Client: The residue that stands out at this site is a phenylalanine, the only contact residue in a strand; around it lie helices and loops rich in arginine. It belongs to an oxidoreductase from Solimonas, and the binder is a 68-residue miniprotein.
Target sequence: MPENPMPRQLHRPRADGRLIRLVDGQPCLAADDWELLAPGASAGSRHPILHLASWALRPRGRACGLWMEPDDDVEAAAGCLDEAALVAVRFPSFRDARGLSVAHRLRRQHGWGGELRAVGDVLCGQLRQMRRCGFDSFALAAGQVPEAALKALAARGRPHSPQRSTP
Starting binder: MRRRVSREERVRRLERRNGGRNDENIEFYRSLIETPEGYEVFNEVLVDDFLEDYPDVSREELERILSQ

The two are predicted to dock like this:
Amino acid sequence: MPENPMPRQLHRPRADGRLIRLVDGQPCLAADDWELLAPGASAGSRHPILHLASWALRPRGRACGLWMEPDDDVEAAAGCLDEAALVAVRFPSFRDARGLSVAHRLRRQHGWGGELRAVGDVLCGQLRQMRRCGFDSFALAAGQVPEAALKALAARGRPHSPQRSTP
Amino acid sequence: MRRRVSREERVRRLERRNGGRNDENIEFYRSLIETPEGYEVFNEVLVDDFLEDYPDVSREELERILSQ
Repeated sequence: MPENPMPRQLHRPRADGRLIRLVDGQPCLAADDWELLAPGASAGSRHPILHLASWALRPRGRACGLWMEPDDDVEAAAGCLDEAALVAVRFPSFRDARGLSVAHRLRRQHGWGGELRAVGDVLCGQLRQMRRCGFDSFALAAGQVPEAALKALAARGRPHSPQRSTP
Repeated sequence: MRRRVSREERVRRLERRNGGRNDENIEFYRSLIETPEGYEVFNEVLVDDFLEDYPDVSREELERILSQ
């Protein structure tokens, strides 16, 4: 009997856009060596990012990431942090900022010091707010322009410019 | 000649002058502050960024805008 429909629908939109990471506070385009997996999906040869509900079934012997919906239980996710290589929080809509509270809680309450990635409906207009709340990597939604995203994340972006006085 | 415009209308004019992009930011902030936890995050982390983007808006005005 194929078990096609999950009783719990996880609404992960495709993330076809580019990945940006903060490196020493500077936004950079980055290669994405990670694969965001729907529950029940098999990992390919890349490092999987598994939903919290699938975490117990993670492949052993390679690095695994953890992802969650903004209304998932943050305390359950905190129990996985010692073994997670990264944590991702999904933004189901650009109008839904609940992931900001999750990120802040993971950083401040649970002391997560690793990579914290925004995934899902991640638009350039909200990147600065996401960064402020603790995100340091950003899987852009399809159609977002990477150069605009880099500029948005460098909003205070005079620190690393060569000191040029030419206007 | 009475051309007094409410503070809220002046903020809406600022939002429109930014090409509509600030409407998406306002909705995003409103979704955050709908819960007490989200409001604490906004006040702790984000309010200064908002006020930099809207320099003519006081903090009291901001709270009125976001509660509408």
How far can we trust what follows?

Consultant: Every structure and every outcome here comes from a prediction model; no assay has measured any binding. The starting binder is the first parent, and a candidate replaces it only if predicted to do better.

Client: The first candidate has four swaps. In binder helix 2, Asn25 to Phe and Tyr29 to His replace two hydrogen bonds to target Gln129, and Tyr29 also packs there; Glu27 to Asn replaces a contact with target Arg95. In helix 3, Leu46 to Asp replaces packing on target Gln129, Arg132 and Cys133. Is it correct to say that this candidate outperforms the parent in binding the target?

Consultant: Incorrect; it is predicted to do far worse, and the parent stays. The model finds no settled placement, so new contacts can't be read. One likely factor is Asp46, which gives up Leu's nonpolar surface, but four swaps share the blame.

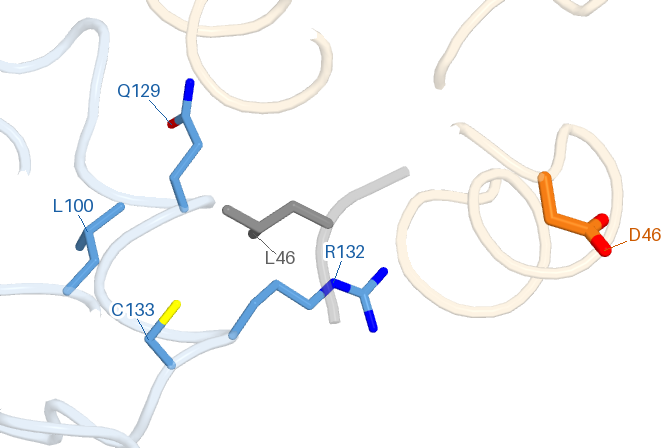
Leu46 to Asp laid onto the earlier design's pose, with the old side chain gray, the new one orange, and target Leu100, Gln129, Arg132 and Cys133 blue. The close-ups each come from a single predicted structure, whose polar contacts are dashed; some don't hold up in repeat predictions, and the text doesn't count them.

Client: Next, Phe28 to Tyr and Glu37 to Tyr. Phe28, in helix 2, packs on target Phe91, Asp96, Ala97, Leu100 and Gln126; Glu37, in helix 3, packs on target Ser101. How do these swaps change affinity for the target?

Consultant: They probably lower it, by the model's estimate, so the parent stays. Tyr28 gains Arg95 but loses Phe91. Tyr37 reaches Arg105 and Gln109 instead of Ser101, and the whole pose shifts. Binder Glu24 gains a salt bridge to Arg95, while Tyr29 stops packing on Gln129. Perhaps the added bulk forces the shift.

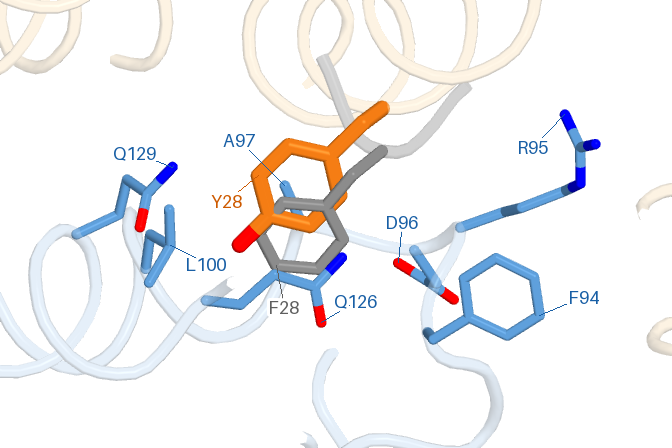
Phe28 to Tyr, with target Phe94, Arg95, Asp96, Ala97, Leu100, Gln126 and Gln129.

Client: Now helix 3: Leu46 to Ile, Asp49 to Pro and Asp53 to Asn. Leu46 has the packing described before, Asp49 forms salt bridges with target Arg128 and Arg132, and Asp53 forms one with Arg128. Does this compromise recognition of the target?

Consultant: Yes, recognition is predicted to be badly compromised, and the parent is kept. No reliable pose emerges. Two negative charges facing arginines disappear together, which probably hurts, though Ile46 can't be cleared.

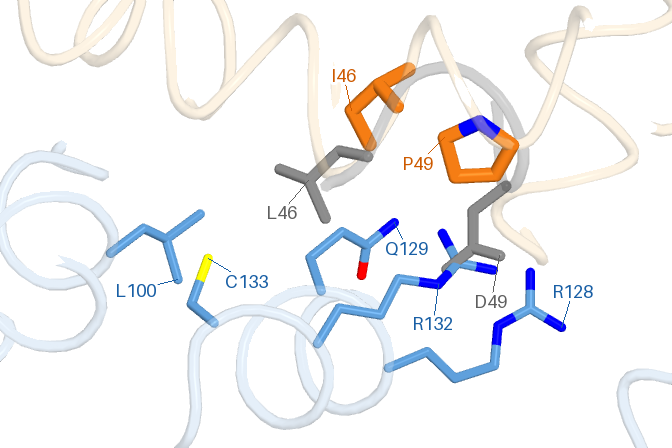
Leu46 to Ile and Asp49 to Pro, with target Leu100, Arg128, Gln129, Arg132 and Cys133.

Client: Gly19 to Ala sits in a loop without steady target contact. With it comes Asn25 to Leu, replacing the hydrogen bond to target Gln129. Does this candidate outperform the parent?

Consultant: Correct; it is predicted to be better, and both swaps carry forward. Leu25 packs on Gln129, while Ala19 still touches nothing steadily. Leu's nonpolar bulk may suit this spot better than a polar Asn, though the pair was not separated.

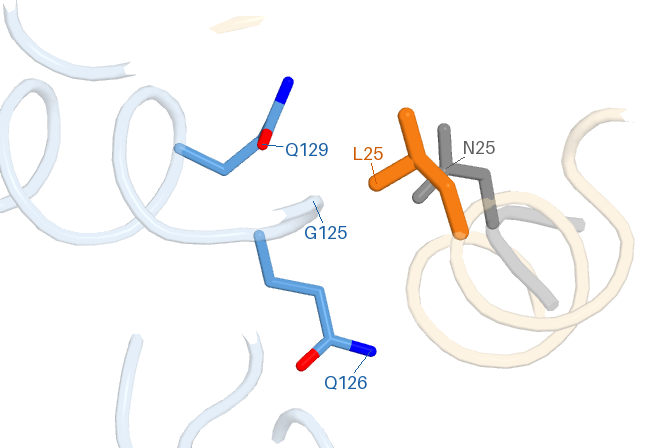
Asn25 to Leu, with target Gly125, Gln126 and Gln129.

Client: From that parent: Leu25 to Ala, Phe28 to Gln, Tyr29 to Asp and Asp53 to Pro. The first three replace the helix 2 contacts already described; Asp53 now bridges target Arg128 and Arg156. How does affinity change?

Consultant: The model expects a large drop, so the parent stays. It offers no dependable placement. Smaller or polar side chains replace nonpolar packing, and a negative charge is lost; together these likely weaken the interface.

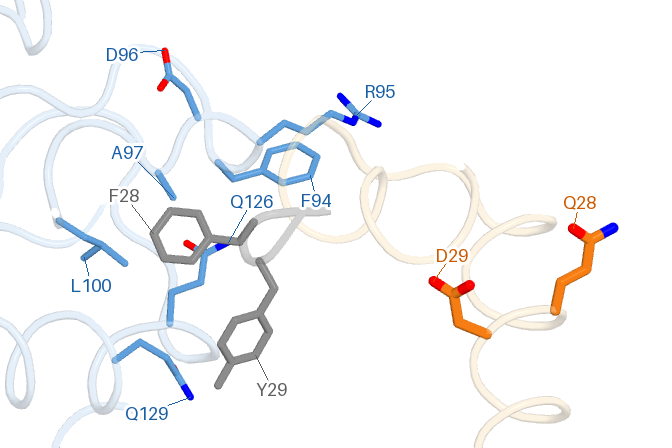
Phe28 to Gln and Tyr29 to Asp laid onto the earlier design's pose, with target Phe94, Arg95, Asp96, Ala97, Leu100, Gln126 and Gln129.

Client: Glu27 to Arg replaces a contact with target Arg95, and Leu32 to Gln one with Leu100. In helix 3, Val41 to Asn replaces packing on Ser101 and His104, and Asp53 to Asn the bridges to Arg128 and Arg156. Is recognition compromised?

Consultant: Yes, severely, according to the prediction; the parent holds. The pose is too uncertain to read. Arg27 would put positive charge near Arg95, a plausible source of repulsion, but the other swaps may matter as much.

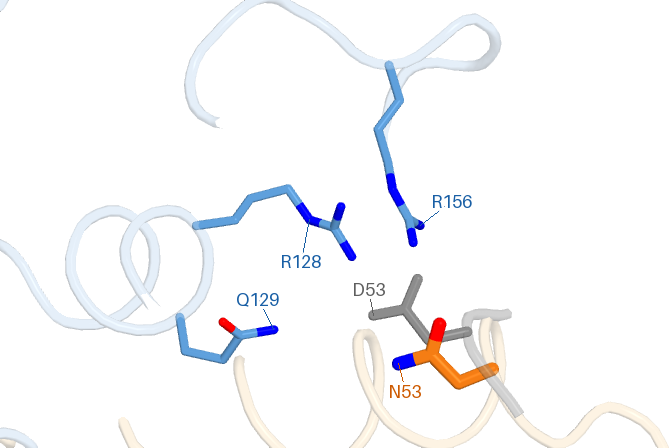
Asp53 to Asn laid onto the earlier design's pose, with target Arg128, Gln129 and Arg156.

Client: Next come Glu24 to Ser, Phe28 to Ser, Gly38 to Asn and Asp49 to Met. Glu24 packs on target Phe94 and Leu123; Gly38, in helix 3, only grazes Ser101; Phe28 and Asp49 keep their earlier roles. Does this outperform the parent?

Consultant: Incorrect; it is predicted to fall far behind, and nothing carries forward. The model can't place it with confidence. Ser28 is small and polar where Phe packed, and Met49 can't pair with arginines, so either could contribute.

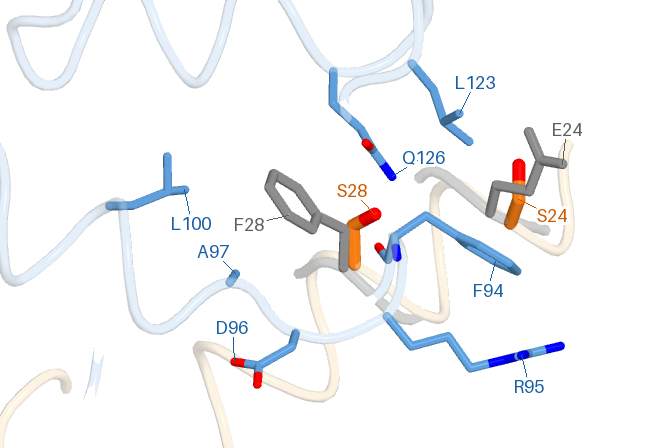
Phe28 to Ser and Glu24 to Ser laid onto the earlier design's pose, with target Phe94, Arg95, Asp96, Ala97, Leu100, Leu123 and Gln126.

Client: In helix 3, Val45 to Glu replaces light contact with target His104, Arg132 and Cys133. Asp48 to Leu has no steady contact to lose, and Asp49 to Gln gives up the bridges to Arg128 and Arg132. What happens to affinity?

Consultant: It probably falls steeply, on the model's reckoning, and the parent remains. There is no trustworthy pose. Gln49 is uncharged, so losing those bridges is a reasonable suspect, though not an isolated one.

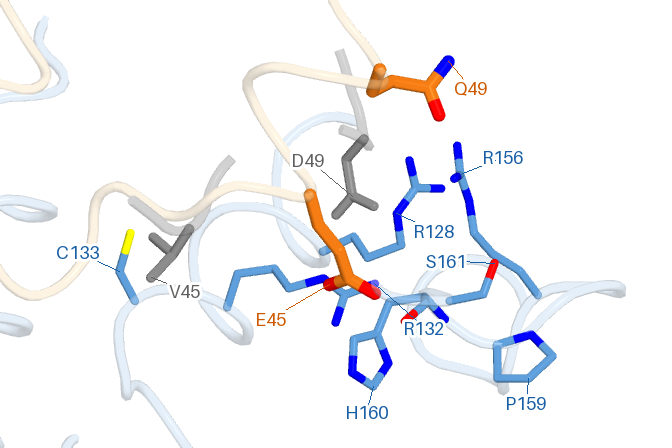
Asp49 to Gln and Val45 to Glu laid onto the earlier design's pose, with target Arg128, Arg132, Cys133, Arg156, Pro159, His160 and Ser161.

Client: Three more: Glu24 to Leu, at the contacts with target Phe94 and Leu123; Leu25 to Tyr, at Gln129; and Leu46 to Arg, at Gln129, Arg132 and Cys133. Does this compromise recognition?

Consultant: Yes, the predicted loss is large, and the parent is unchanged. The binding mode is left unresolved. Arg46 would bring positive charge close to Arg132, which probably repels it; the helix 2 swaps may also contribute.

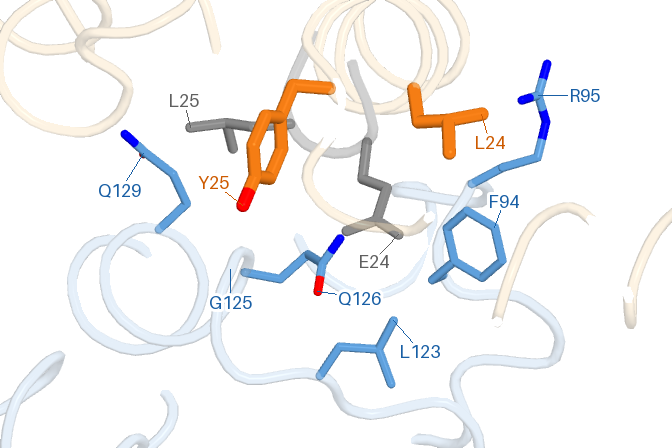
Glu24 to Leu and Leu25 to Tyr, with target Phe94, Arg95, Leu123, Gly125, Gln126 and Gln129.

Client: Now Tyr29 to Arg, Glu37 to Asp, Val45 to Ala and Leu46 to Val. Tyr29 bonds to and packs on target Gln129; Glu37 packs on Ser101 and bridges Arg105; Val45 and Leu46 contact the target as before. Is this candidate ahead of the parent?

Consultant: Incorrect; it is predicted to be far weaker, so the parent stands. Again no pose can be relied on. Ala45 and Val46 are both smaller than what they replace, which may thin the packing, but the cause is shared among four swaps.

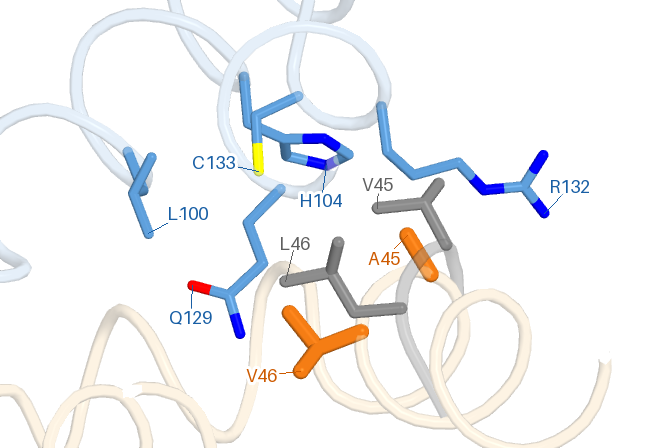
Leu46 to Val and Val45 to Ala, with target Leu100, His104, Gln129, Arg132 and Cys133.

Client: Phe28 to Val trims the broad contact with target Phe91, Asp96, Ala97, Leu100 and Gln126. Glu44 to Ser, in helix 3, replaces a hydrogen bond to target His104. How does affinity change?

Consultant: It is probably about unchanged, by prediction, and the parent stays. Val28 packs only on Phe94 and Gln126, Ser44 just brushes His104, and Tyr29 loses its bond to Gln129. Binder Val45 now packs on Arg132 and Cys133, which may offset some of this; the contacts don't fully explain the tie.

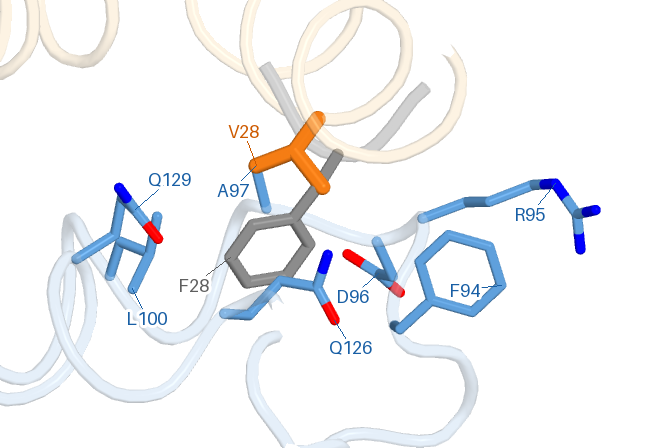
Phe28 to Val, with target Phe94, Arg95, Asp96, Ala97, Leu100, Gln126 and Gln129.

Client: Arg3 to Ser, in a loop, and Asn18 to Met, in helix 1, both lack steady target contact. Glu24 to Pro, near the start of helix 2, replaces packing on target Phe94 and Leu123. Is recognition compromised?

Consultant: No, recognition is predicted to improve, and all three swaps carry forward. Pro24 keeps Phe94 but loses Leu123; the other two still make no steady contact. Pro's nonpolar ring may suit Phe94 better than a charged Glu, but the contacts alone don't account for the gain.

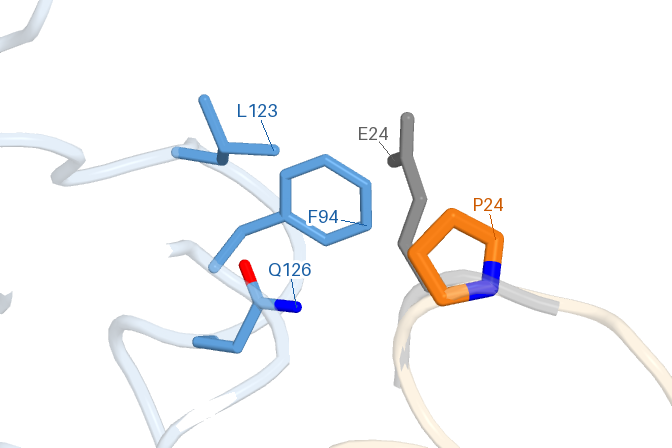
Glu24 to Pro, with target Phe94, Leu123 and Gln126.

Client: Leu25 to Asn removes packing on target Gln129. Pro36 to Leu, in helix 3, and Ile65 to Leu, in helix 4, have no steady contact. Does this outperform the parent?

Consultant: Incorrect; it is predicted to be far worse, and the parent remains. Asn25 hydrogen-bonds to Gln126 instead, and Phe28 gains packing on Gln129. The loss of nonpolar bulk at 25 is the likeliest reason visible at the interface, in keeping with the earlier gain from Leu, but the other two swaps can't be excluded.

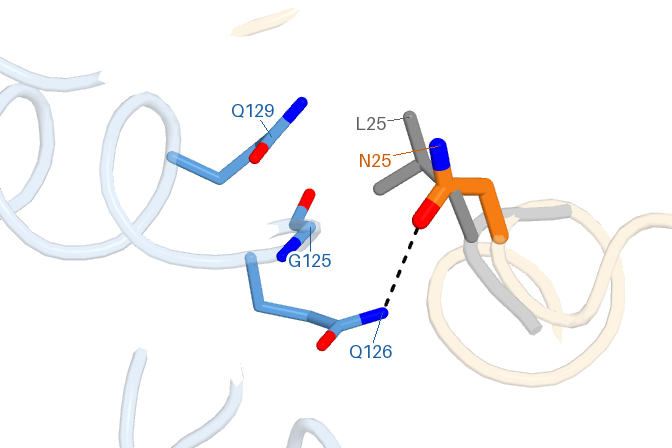
Leu25 to Asn, with target Gly125, Gln126 and Gln129.

Client: Leu32 to Ala, in helix 2, replaces packing on target Ala97 and Leu100. Arg7 to Asn in helix 1, Glu34 to Ser in helix 2 and Ser67 to Gly in a loop have no steady contact. What is the effect on affinity?

Consultant: It probably rises, the model suggests, and all four swaps join the parent. Ala32 only skims Ala97, and the other three stay out of contact. Pro24 regains Leu123 and Ser31 packs on Asp96 and Ala97, though Glu37 loses Ser101. A smaller residue at 32 may let its neighbours fit closer.

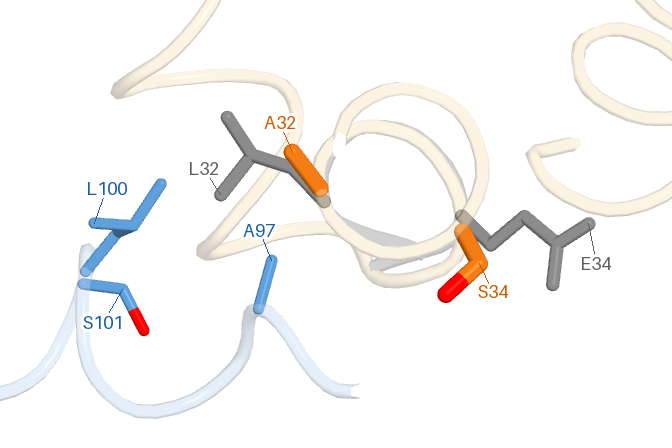
Leu32 to Ala and Glu34 to Ser, with target Ala97, Leu100 and Ser101.

Client: Phe28 to Pro, Val41 to Leu and Leu46 to Met all alter established packing. Asp53 to Gln replaces a salt bridge to target Arg128 and a hydrogen bond to Gln129. Is recognition compromised?

Consultant: Yes, heavily, in the prediction; the parent is retained. Pro28 touches only Arg95, Met46 lightly meets Leu100 and Gln129, and Gln53 holds nothing steadily. Leu41 does add Leu100 and Cys133, and Glu37 bridges Arg105, but Pro24, Leu25 and Val45 each lose a contact. The small Pro and uncharged Gln probably can't replace what Phe and Asp supplied.

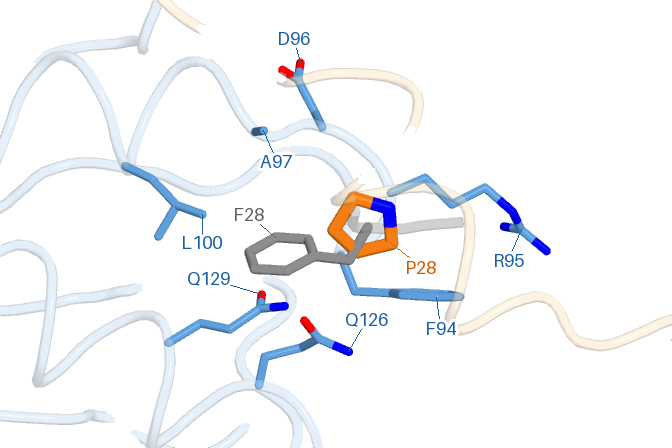
Phe28 to Pro, with target Phe94, Arg95, Asp96, Ala97, Leu100, Gln126 and Gln129.

Client: Four in helix 3: Gly38 to His, at a light touch on target Ser101; Glu44 to Asp, at the bond to His104; Asp49 to Phe, at the bridges to Arg128 and Arg132; and Glu52 to Asp, at a bridge to Arg156. Is this better than the parent?

Consultant: Incorrect; it is predicted to be much worse, and the parent stays. His38 packs on Arg98 and bonds to Ser101, Asp44 barely meets His104, Phe49 packs on Arg132 and Cys133, and Asp52 bridges Arg128 and Arg132. Val41 and Phe42 gain contacts too. But the pose shifts, and Pro24, Leu25 and Tyr29 lose contacts in helix 2, perhaps because the bulkier His and Phe push the helices out of place.

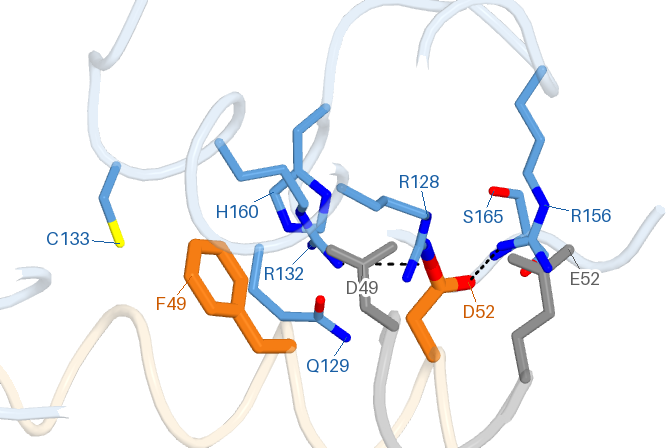
Asp49 to Phe and Glu52 to Asp, with target Arg128, Gln129, Arg132, Cys133, Arg156, His160 and Ser165.

Client: Leu25 to Arg replaces packing on target Gln126 and Gln129, and Phe28 to Met the broad helix 2 contact. Val41 to Tyr sits at Ser101 and His104, and Glu52 to Tyr at the Arg156 bridge. How does affinity change?

Consultant: A steep fall is predicted, leaving the parent in place. The model commits to no pose. Arg25 adds positive charge and Tyr52 removes a negative one, a poor match for an arginine-rich surface, though no swap is isolated.

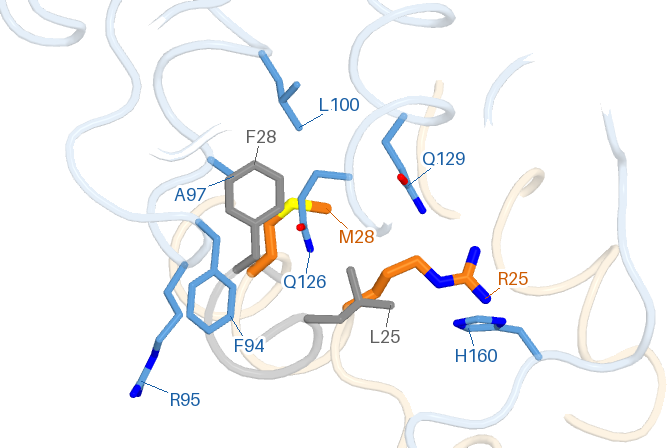
Phe28 to Met and Leu25 to Arg, with target Phe94, Arg95, Ala97, Leu100, Gln126, Gln129 and His160.

Client: Phe28 to Leu and Tyr29 to Thr alter helix 2's packing and its bond to target Gln129. Glu52 to Asn replaces the Arg156 bridge, and Asp53 to Glu the bridge to Arg128 and bond to Gln129. Does this compromise recognition?

Consultant: Yes, recognition is predicted to be worse, and the parent stays. Leu28 loses Phe91 and Asp96, Thr29 and Asn52 make no steady contact, and Glu53 keeps only the Arg128 bridge. Pro24 gains a backbone hydrogen bond to Gln126 and Glu27 packs on Phe94, but Val45 loses Arg132. Thr's smaller size and Asn's missing charge are likely contributors.

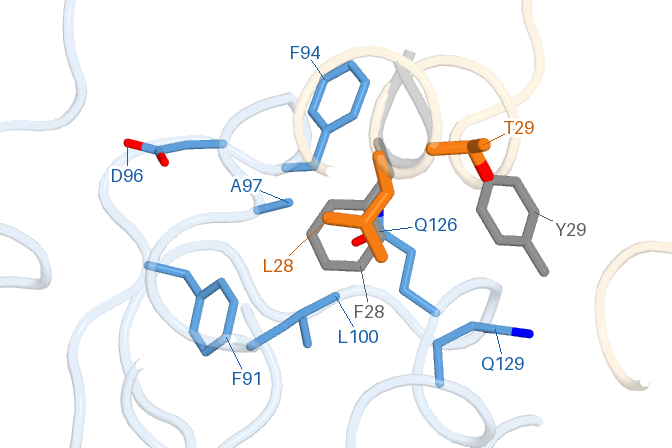
Phe28 to Leu and Tyr29 to Thr, with target Phe91, Phe94, Asp96, Ala97, Leu100, Gln126 and Gln129.

Client: Which design is the overall best?

Consultant: The current parent, predicted to be far better than the starting binder. It carries Ala19, Leu25, Ser3, Met18, Pro24, Asn7, Ala32, Ser34 and Gly67.
Final binder: MRSRVSNEERVRRLERRMAGRNDPLIEFYRSAISTPEGYEVFNEVLVDDFLEDYPDVSREELERILGQ

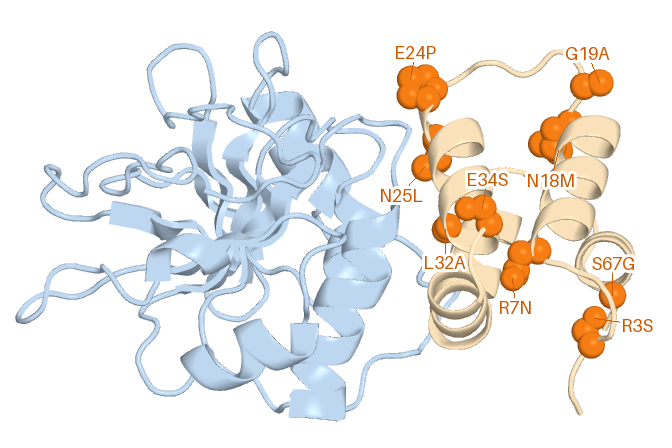
The whole final complex, target pale blue and binder pale orange, with side chains that differ from the start as orange spheres.

Client: So what does this target want from a binder?

Consultant: The predictions favor two helices with different jobs. Helix 2 supplies mostly nonpolar contact: Leu25 against Gln126 and Gln129, Phe28 across Phe91, Ala97 and Leu100, and Tyr29 packing on and bonding to Gln129. Pro24 and the small Ala32 came in with winning sets. At 28, Val beside Ser44 held level, so Phe is favored but not proven essential.

Helix 3 supplies negative charge: Asp49, Glu52 and Asp53 face Arg128, Arg132 and Arg156. Leu46 adds nonpolar packing beside them, and every set that replaced it did far worse. Val41 and Val45 give smaller nonpolar contacts.

Avoid adding positive charge at 25, 27, 29 or 46, neutralizing the acids at 49, 52 and 53, or putting small or polar residues at 25. Hold these as leanings: most swaps were predicted in groups, so few residues have been judged alone.